# Design review of a minibinder against a DUF4268 domain-containing protein

The target was a DUF4268 domain-containing protein.

Target sequence: MFSKAEAQQMKKEFWTSFAEAYPRKWMLYDTKIKDVTFKFYIDNKKAQVMLEIEPKDDEKRKIYFEKIESLKSILHEEFLPEAIFEKDYYLETGKAVSRIWVELIGISLYNMASWAMIFRFFSINMDAFERFFYEYEDYIKDLEINT

Starting binder sequence: RFDENFPLFAGFDEEEVLDENTMVAMVAHGFTDEDEFLRQAAEYIEENADEYRAQLAAGESVRDVAEDAFRAFFRDLDRRAAQ

A model of the two together, with the target as the first chain:
């Protein structure tokens, strides 16, 4: 079992290795839409690539989610066939967010032999998700213009 | 200690700042030293403290304001790198 300090060091080595293997500037928080962010996730069981929609205004959050959900068949057919849509995802704090994500299981942050597979999963799927977002961003952003 | 560097965000945890996505962004901006990253972030936030203080006074949560502040810091780093 890893100590808290050892686990944190492992995370640092993981992300440093990912950045060295795939030296690319991912969009992440810089989507040009406040509170709509791309995120990577990794733990001892799964890796995820997600778009998270977290405006405080629940109506705004749901409208953004519904706009992206209206493109679901395009997303599935052309970009991320396995993408999961969750309109009301409740964080441990009780805060509601919306998420769209793909997931890889059978890997672990704590199994360095699985890191190459995780990095490839991250790179391929985040690239596809960002290409989708870039292609449809005017449509997705229209909410901010009309509000 | 995080609270000492970021008094505006008392109670907001270093692990919440240095989550997976912050680490990716931090490394992408060339930081190999977490302490230097936090020092530069603290400097940026102090230089812009009035904005964050106003958000807190308006009732925004410490978590939301802190996240906005670190995202603004990353955008500032991008701006400097583009010069």
């Amino acid at each position: 079992m890893f100590s808290k300090a050892e686990a944190q060091q492992m995370k640092k080595e993981f992300w440093t290795s990912f950045a060295e293997a795939y030296p690319r500037k991912w969009m992440l928080y810089d989507t040009k839409i406040k509170d709509v962010t791309f995120k990577f996730y990794i733990d001892n069981k799964k890796a995820q690539v997600m778009l998270e929609i977290e405006p405080k205004d629940d109506e705004k959050r749901k409208i953004y989610f519904e706009k992206i959900e209206s493109l679901k068949s395009i997303l599935h057919e052309e970009f991320l066939p396995e993408a999961i849509f969750e309109k009301d995802y409740y964080l441990e704090t009780g805060k509601a967010v919306s998420r769209i994500w793909v997931e890889l299981i059978g890997i672990s942050l704590y199994n360095m032999a699985s890191w190459a597979m995780i990095f490839r999963f991250f790179s391929i799927n985040m690239d596809a998700f960002e290409r989708f977002f870039y292609e449809y961003e005017d449509y997705i952003k229209d909410l901010e213009i009309n509000t | 200690r995080f609270d000492e560097n970021f008094p505006l965000f008392a109670g907001f945890d270093e692990e919440e700042v240095l989550d997976e996505n912050t680490m990716v962004a931090m490394v992408a901006h060339g930081f190999t030293d977490e302490d230097e990253f936090l020092r530069q972030a603290a400097e940026y936030i102090e230089e812009n403290a009035d904005e964050y203080r106003a958000q807190l006074a308006a009732g925004e949560s410490v978590r939301d304001v802190a996240e906005d502040a670190f995202r603004a810091f990353f955008r500032d780093l991008d701006r400097r790198a583009a010069q």

All structures and effects described here were computed from a model of the interface, not measured.

## Helices 1 and 3 and the connecting loops

Step 1 introduced V24D and E67D, which presumably made the binder far inferior to the starting design, then the current lead. Binder Val24 had rested against target Trp15, Leu28 and Phe40, while binder Glu67 lay near the like-charged target Glu54. The variant could not be placed reliably on the target. Burying a charge among hydrophobic side chains is costly, so V24D was the likelier cause, although it was not tested alone.

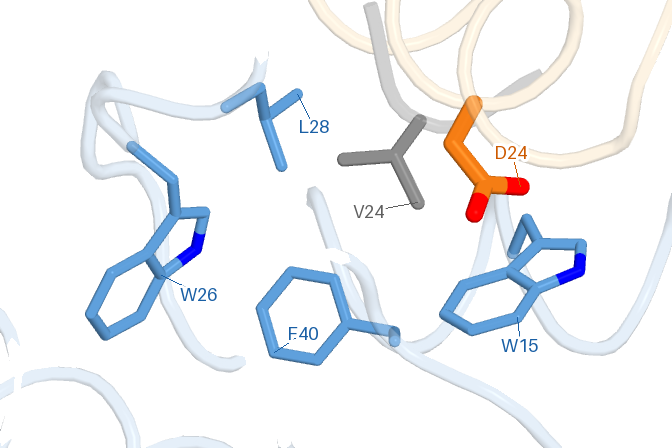
V24D overlaid on the earlier pose, with the old side chain gray, the new one orange, and target Trp15, Leu28 and Phe40 blue. Throughout, dashed lines are the polar contacts of just the one model drawn; the text follows the consensus of the predictions, so the two can differ.

With E20K and E60L in step 2, the prediction was much looser binding. Binder Glu20 had leaned on target Trp15, and binder Glu60 had formed a salt bridge with target Lys56. No dependable pose emerged. Leucine cannot keep that bridge, and a charge reversal may have suited this lysine-rich site poorly.

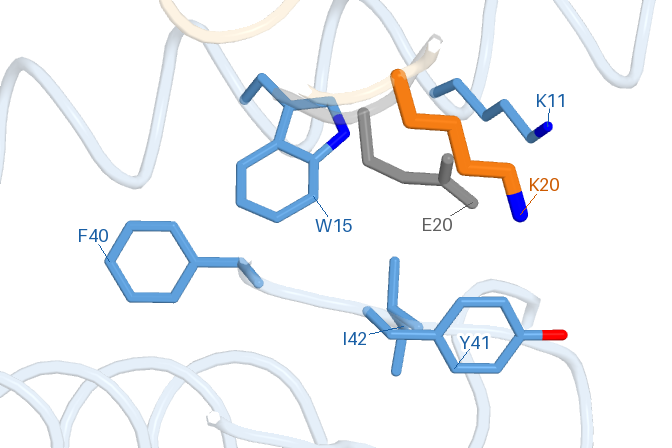
E20K overlaid on the earlier pose, near target Lys11, Trp15 and Phe40.

In step 3, A25F and R75F seemed inconsequential for predicted binding. Binder Ala25 had only grazed target Leu28 and Tyr29, whereas Phe25 packed against Tyr29. Binder Phe75 gave up arginine's hydrogen bond to the Tyr29 backbone but lay against target Tyr29 and Asp30. Elsewhere, binder Asn21 gained a hydrogen bond to the backbone of target Phe38, and binder Asp64 lost its salt bridge to target Lys95. Gains and losses may have cancelled, and neither substitution was kept.

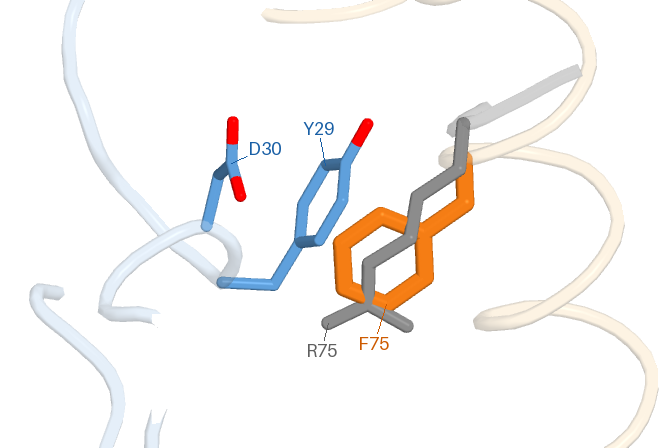
R75F beside target Tyr29 and Asp30.

The T32Q and D68Q variant of step 4 was predicted to bind less strongly than the current lead. Binder Thr32 had just brushed target Lys12, and binder Asp68 had sat near target Asp35. Removing that like-charge pairing might have been expected to help, so the old contacts did not explain the loss, and the new pose was uncertain.

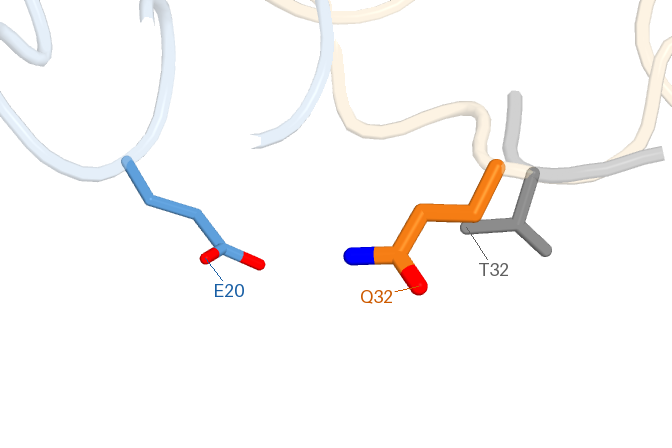
T32Q with the target's Glu20.

With E20K and F74L in step 5, the binder's modelled hold on the target was weaker. Binder Glu20 had contacted target Trp15, and binder Phe74 had lain against target Tyr29. The variant had no trustworthy pose. Both designs carrying Lys20 had now lost ground, perhaps through repulsion by target Lys11, but each carried a second substitution.

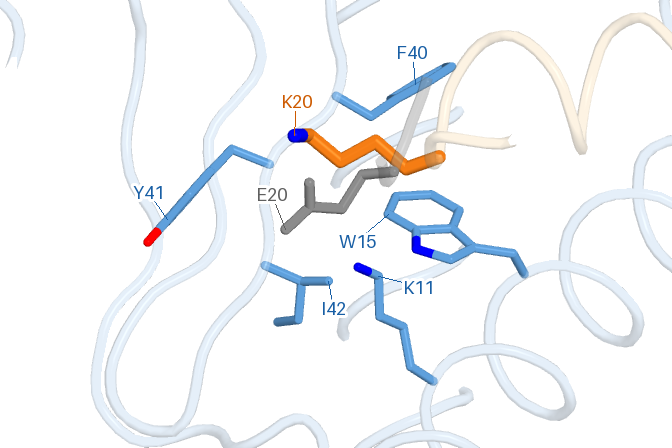
E20K near target Lys11, Trp15 and Phe40.

Step 6 combined F2Y and E20Y, and predicted recognition of the target was poorer than in the current lead. Binder Phe2 had made no lasting contact, so the only direct interaction at stake was that of binder Glu20 with target Trp15. Without a reliable pose, neither tyrosine could be singled out.

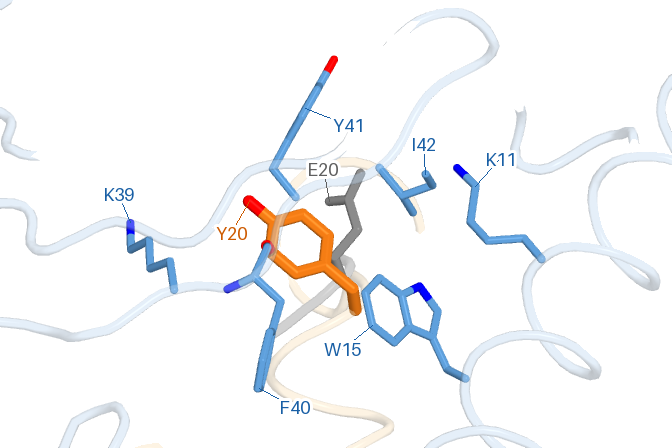
E20Y among target Trp15, Lys39 and Phe40.

In step 7, E20L and V27Y presumably left the binder on par with the current lead. Binder Leu20 reached beyond target Trp15 to Phe14, Phe40 and Phe122. Binder Tyr27 kept valine's contact with target Ala19 and exchanged Thr16 for Trp15. Binder Asn21 and Met26 also gained packing against target Phe40 and Trp15, respectively. The aromatic patch apparently accommodated more hydrophobic surface without any net benefit, and the pair was not retained.

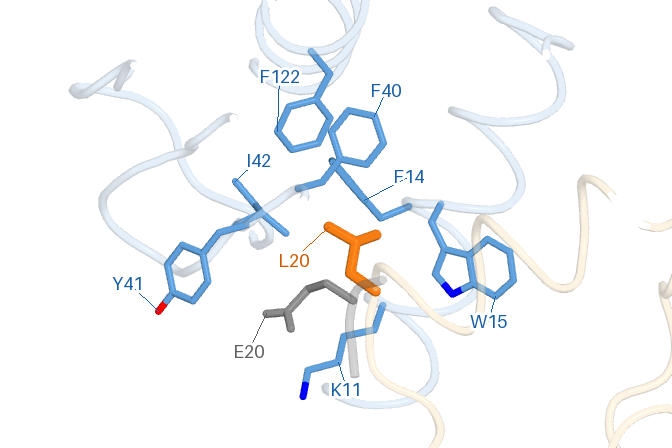
E20L with target Phe14, Trp15, Phe40 and Phe122.

Introducing V24G and E60W in step 8 gave much looser predicted binding. Glycine removed the side chain with which binder Val24 had met target Trp15, Leu28 and Phe40, and it also tends to destabilize helices. Tryptophan removed the charge that had paired binder Glu60 with target Lys56. The complex was too uncertain to interpret, and either change could have been responsible.

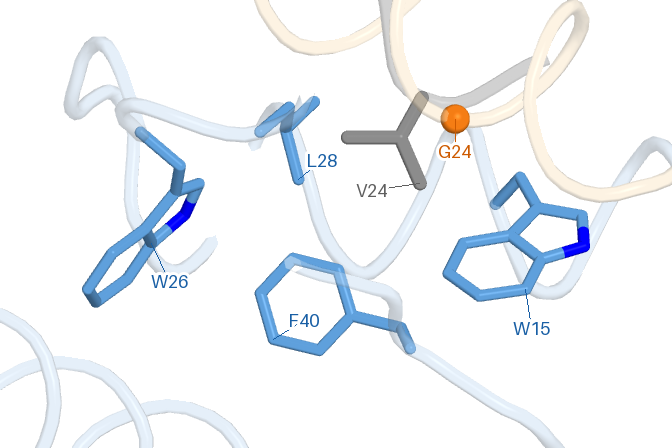
V24G facing target Trp15, Leu28 and Phe40.

In step 9, N21K and D64Q appeared highly unfavorable to modelled binding. Binder Asn21 had packed against target Lys39 and hydrogen-bonded to the Phe40 backbone. Binder Asp64 had touched target Lys56 and formed a salt bridge with Lys95. No credible pose remained, plausibly because both substitutions made the binder more positive beside target lysines.

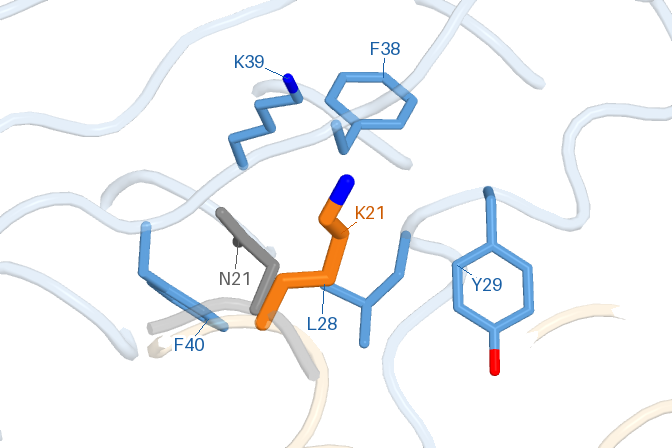
N21K near target Phe38, Lys39 and Phe40.

The F2Y and N21Y variant of step 10 was computed to bind less strongly than the current lead. Binder Phe2 had no steady partner, whereas binder Asn21 had engaged target Lys39 and the Phe40 backbone. A bulky ring might not reproduce the small amide's hydrogen bond. However, the pose was unresolved, and F2Y had also been present in the loss at step 6.

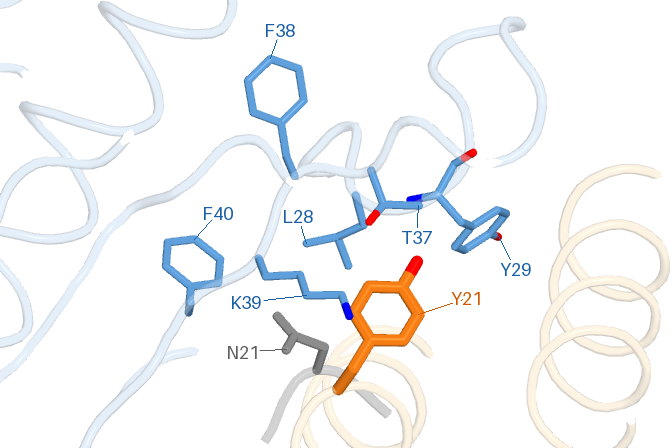
N21Y near target Tyr29, Lys39 and Phe40.

With H29L and E34L in step 11, the binder's predicted hold was weaker. Binder His29 had only skimmed target Lys25 and Tyr29, as binder Glu34 had target Lys12. Such marginal contacts offered little explanation, and the variant could not be positioned with confidence.

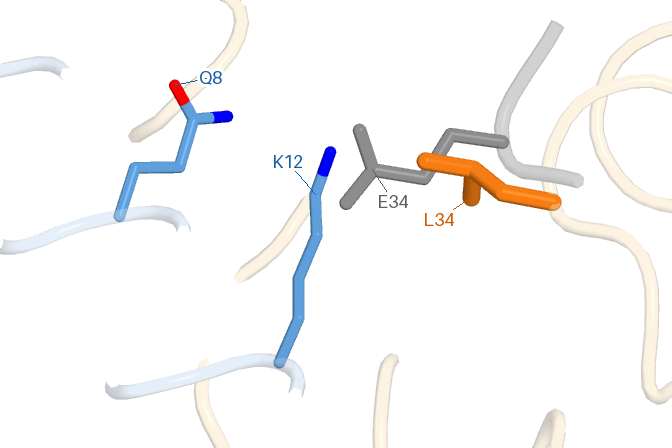
E34L beside target Gln8 and Lys12.

Step 12 paired E67I with F74M, and computed recognition was about equal to that of the current lead. Binder Ile67 removed the like-charge pairing with target Glu54 but found no steady contact, while binder Met74 took over phenylalanine's packing against target Tyr29. As in step 3, binder Asn21 gained a hydrogen bond to the target Phe38 backbone, and binder Asp64 lost its bridge to target Lys95. The starting design remained the current lead.

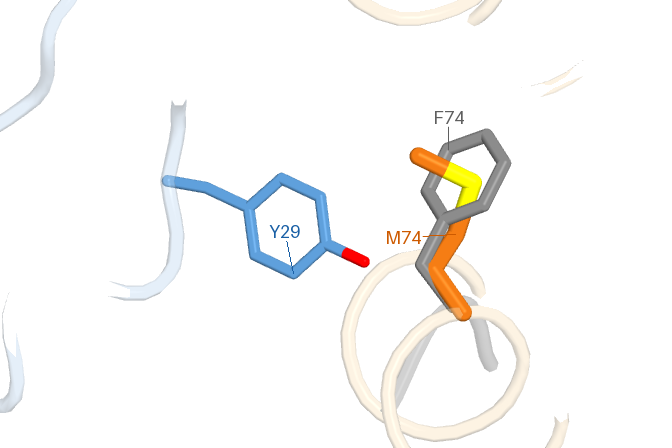
F74M against target Tyr29.

## Helix 1 and the target's strand

In step 13, E20Y and M26L presumably made the binder far superior to the current lead. Where binder Glu20 had rested on target Trp15, Tyr20 hydrogen-bonded to the backbone of target Phe38 and packed along Lys39. Binder Met26 had lacked a steady contact, but Leu26 settled against target Lys12, Trp15 and Thr16.

The pose shifted as well. Binder Asp19 gained a salt bridge to target Lys11, binder Met23 exchanged target Lys12 for Phe40, and binder Val24 reached target Tyr29. Binder Asn21 lost its contacts with target Lys39 and Phe40. Tyrosine thus seemed to take over the attachment to the strand while leucine covered the target's helix. Since E20Y had fared worse alongside F2Y, its value may have depended on Leu26, but neither substitution was isolated. Both were carried into the new lead.

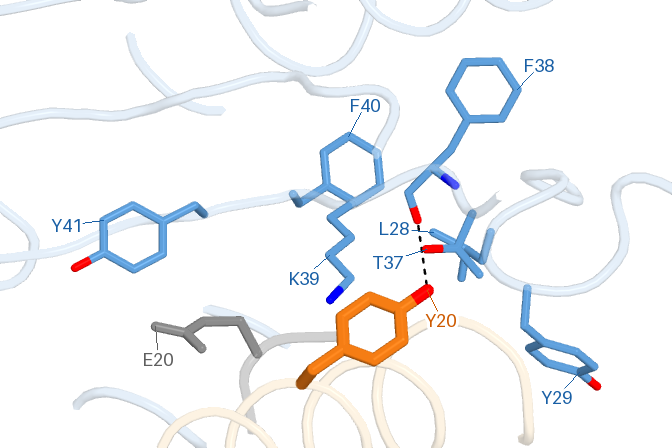
E20Y alongside target Thr37, Phe38 and Lys39.

Adding M23R and R71M in step 14 produced much looser predicted binding. Binder Met23 had lain against target Trp15 and Phe40. Binder Arg71 had packed against target Tyr29 and formed a salt bridge with Asp35, despite the nearby Lys34. The variant had no reliable pose. Placing a charge on the aromatic patch and removing the bridge could each have contributed.

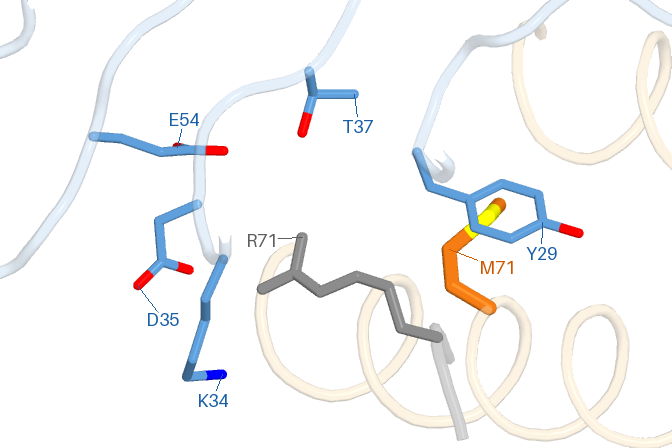
R71M near target Tyr29, Lys34 and Asp35.

## Helix 2 and the charged contacts of helix 3

In step 15, E43R and Q55M seemed favorable to predicted binding, and the variant became the current lead. Both positions lay in binder helix 2, and neither touched the target steadily before or after. The contacts therefore did not explain the gain, though an effect on the binder's own fold or overall charge was possible.

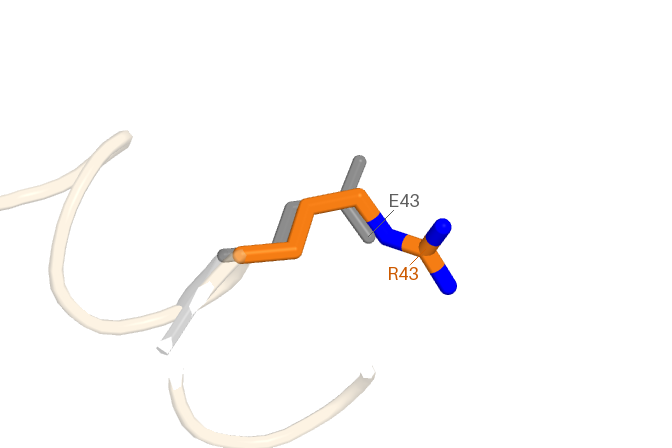
E43R, with no target residue close enough to be drawn.

The D64T and R75W variant of step 16 was predicted to bind far less strongly than the current lead. Binder Asp64 had contacted target Lys56 and paired with Lys95, while binder Arg75 by then only brushed target Tyr29. The new pose was uncertain. The Lys95 bridge had disappeared without penalty in steps 3 and 12, so its loss was an incomplete explanation. Removing the acid altogether, placing threonine in a helix or adding tryptophan's bulk may have mattered.

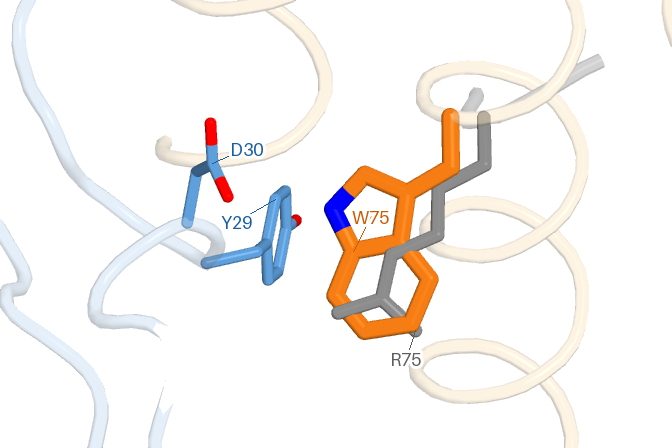
R75W beside target Tyr29 and Asp30.

With M23R and D68I in step 17, the binder's modelled hold was far weaker. Binder Met23 had covered target Trp15 and Phe40, and binder Asp68 had by then formed a salt bridge with target Lys34, which isoleucine cannot make. No convincing pose was found. A second large loss with Arg23 suggested that the aromatic patch tolerated charge poorly, although both variants also removed a salt bridge.

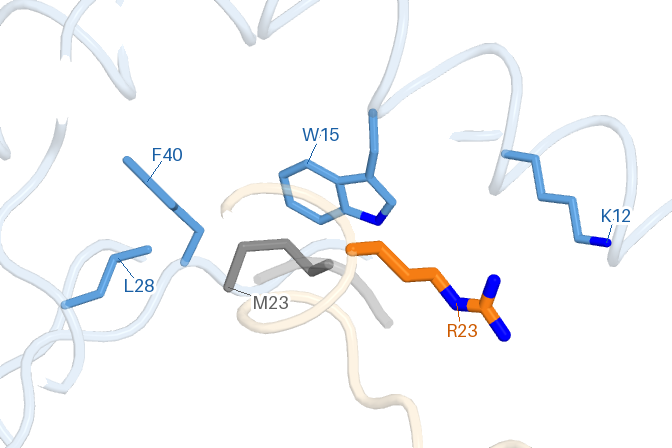
M23R facing target Lys12, Trp15 and Phe40.

## The whole interface

The best design came from step 15 and carried E20Y, M26L, E43R and Q55M. It was predicted to bind far better than the start, with a confidently modelled interface.

Final binder sequence: RFDENFPLFAGFDEEEVLDYNTMVALVAHGFTDEDEFLRQAARYIEENADEYRAMLAAGESVRDVAEDAFRAFFRDLDRRAAQ

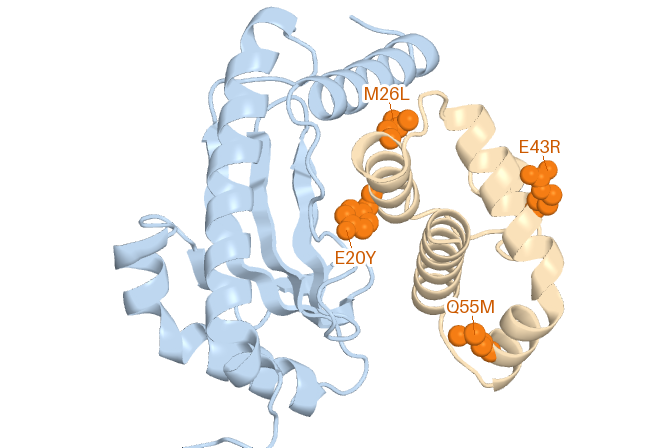
The final complex, with the target pale blue, the binder pale orange and the substituted side chains as orange spheres.

The predictions favored a hydrophobic face on binder helix 1: Met23 against target Trp15 and Phe40, Val24 against target Leu28 and Tyr29, and Val27 against target Trp15 and Phe18. The largest gain came from pairing binder Tyr20, hydrogen-bonded to the target's strand, with Leu26 on the target's helix. Around this core, they favored keeping acids at binder positions 60, 64 and 68, opposite target Lys56, Lys95 and Lys34, respectively. Binder Arg71 and Phe74 covered target Tyr29, and methionine appeared tolerable at position 74 in the starting design.

The predictions argued against charge at binder positions 23 and 24, glycine at 24, lysine at 20 or 21, and removal of the acids facing target lysines. Because every step changed two residues, these preferences for individual positions remained inferences.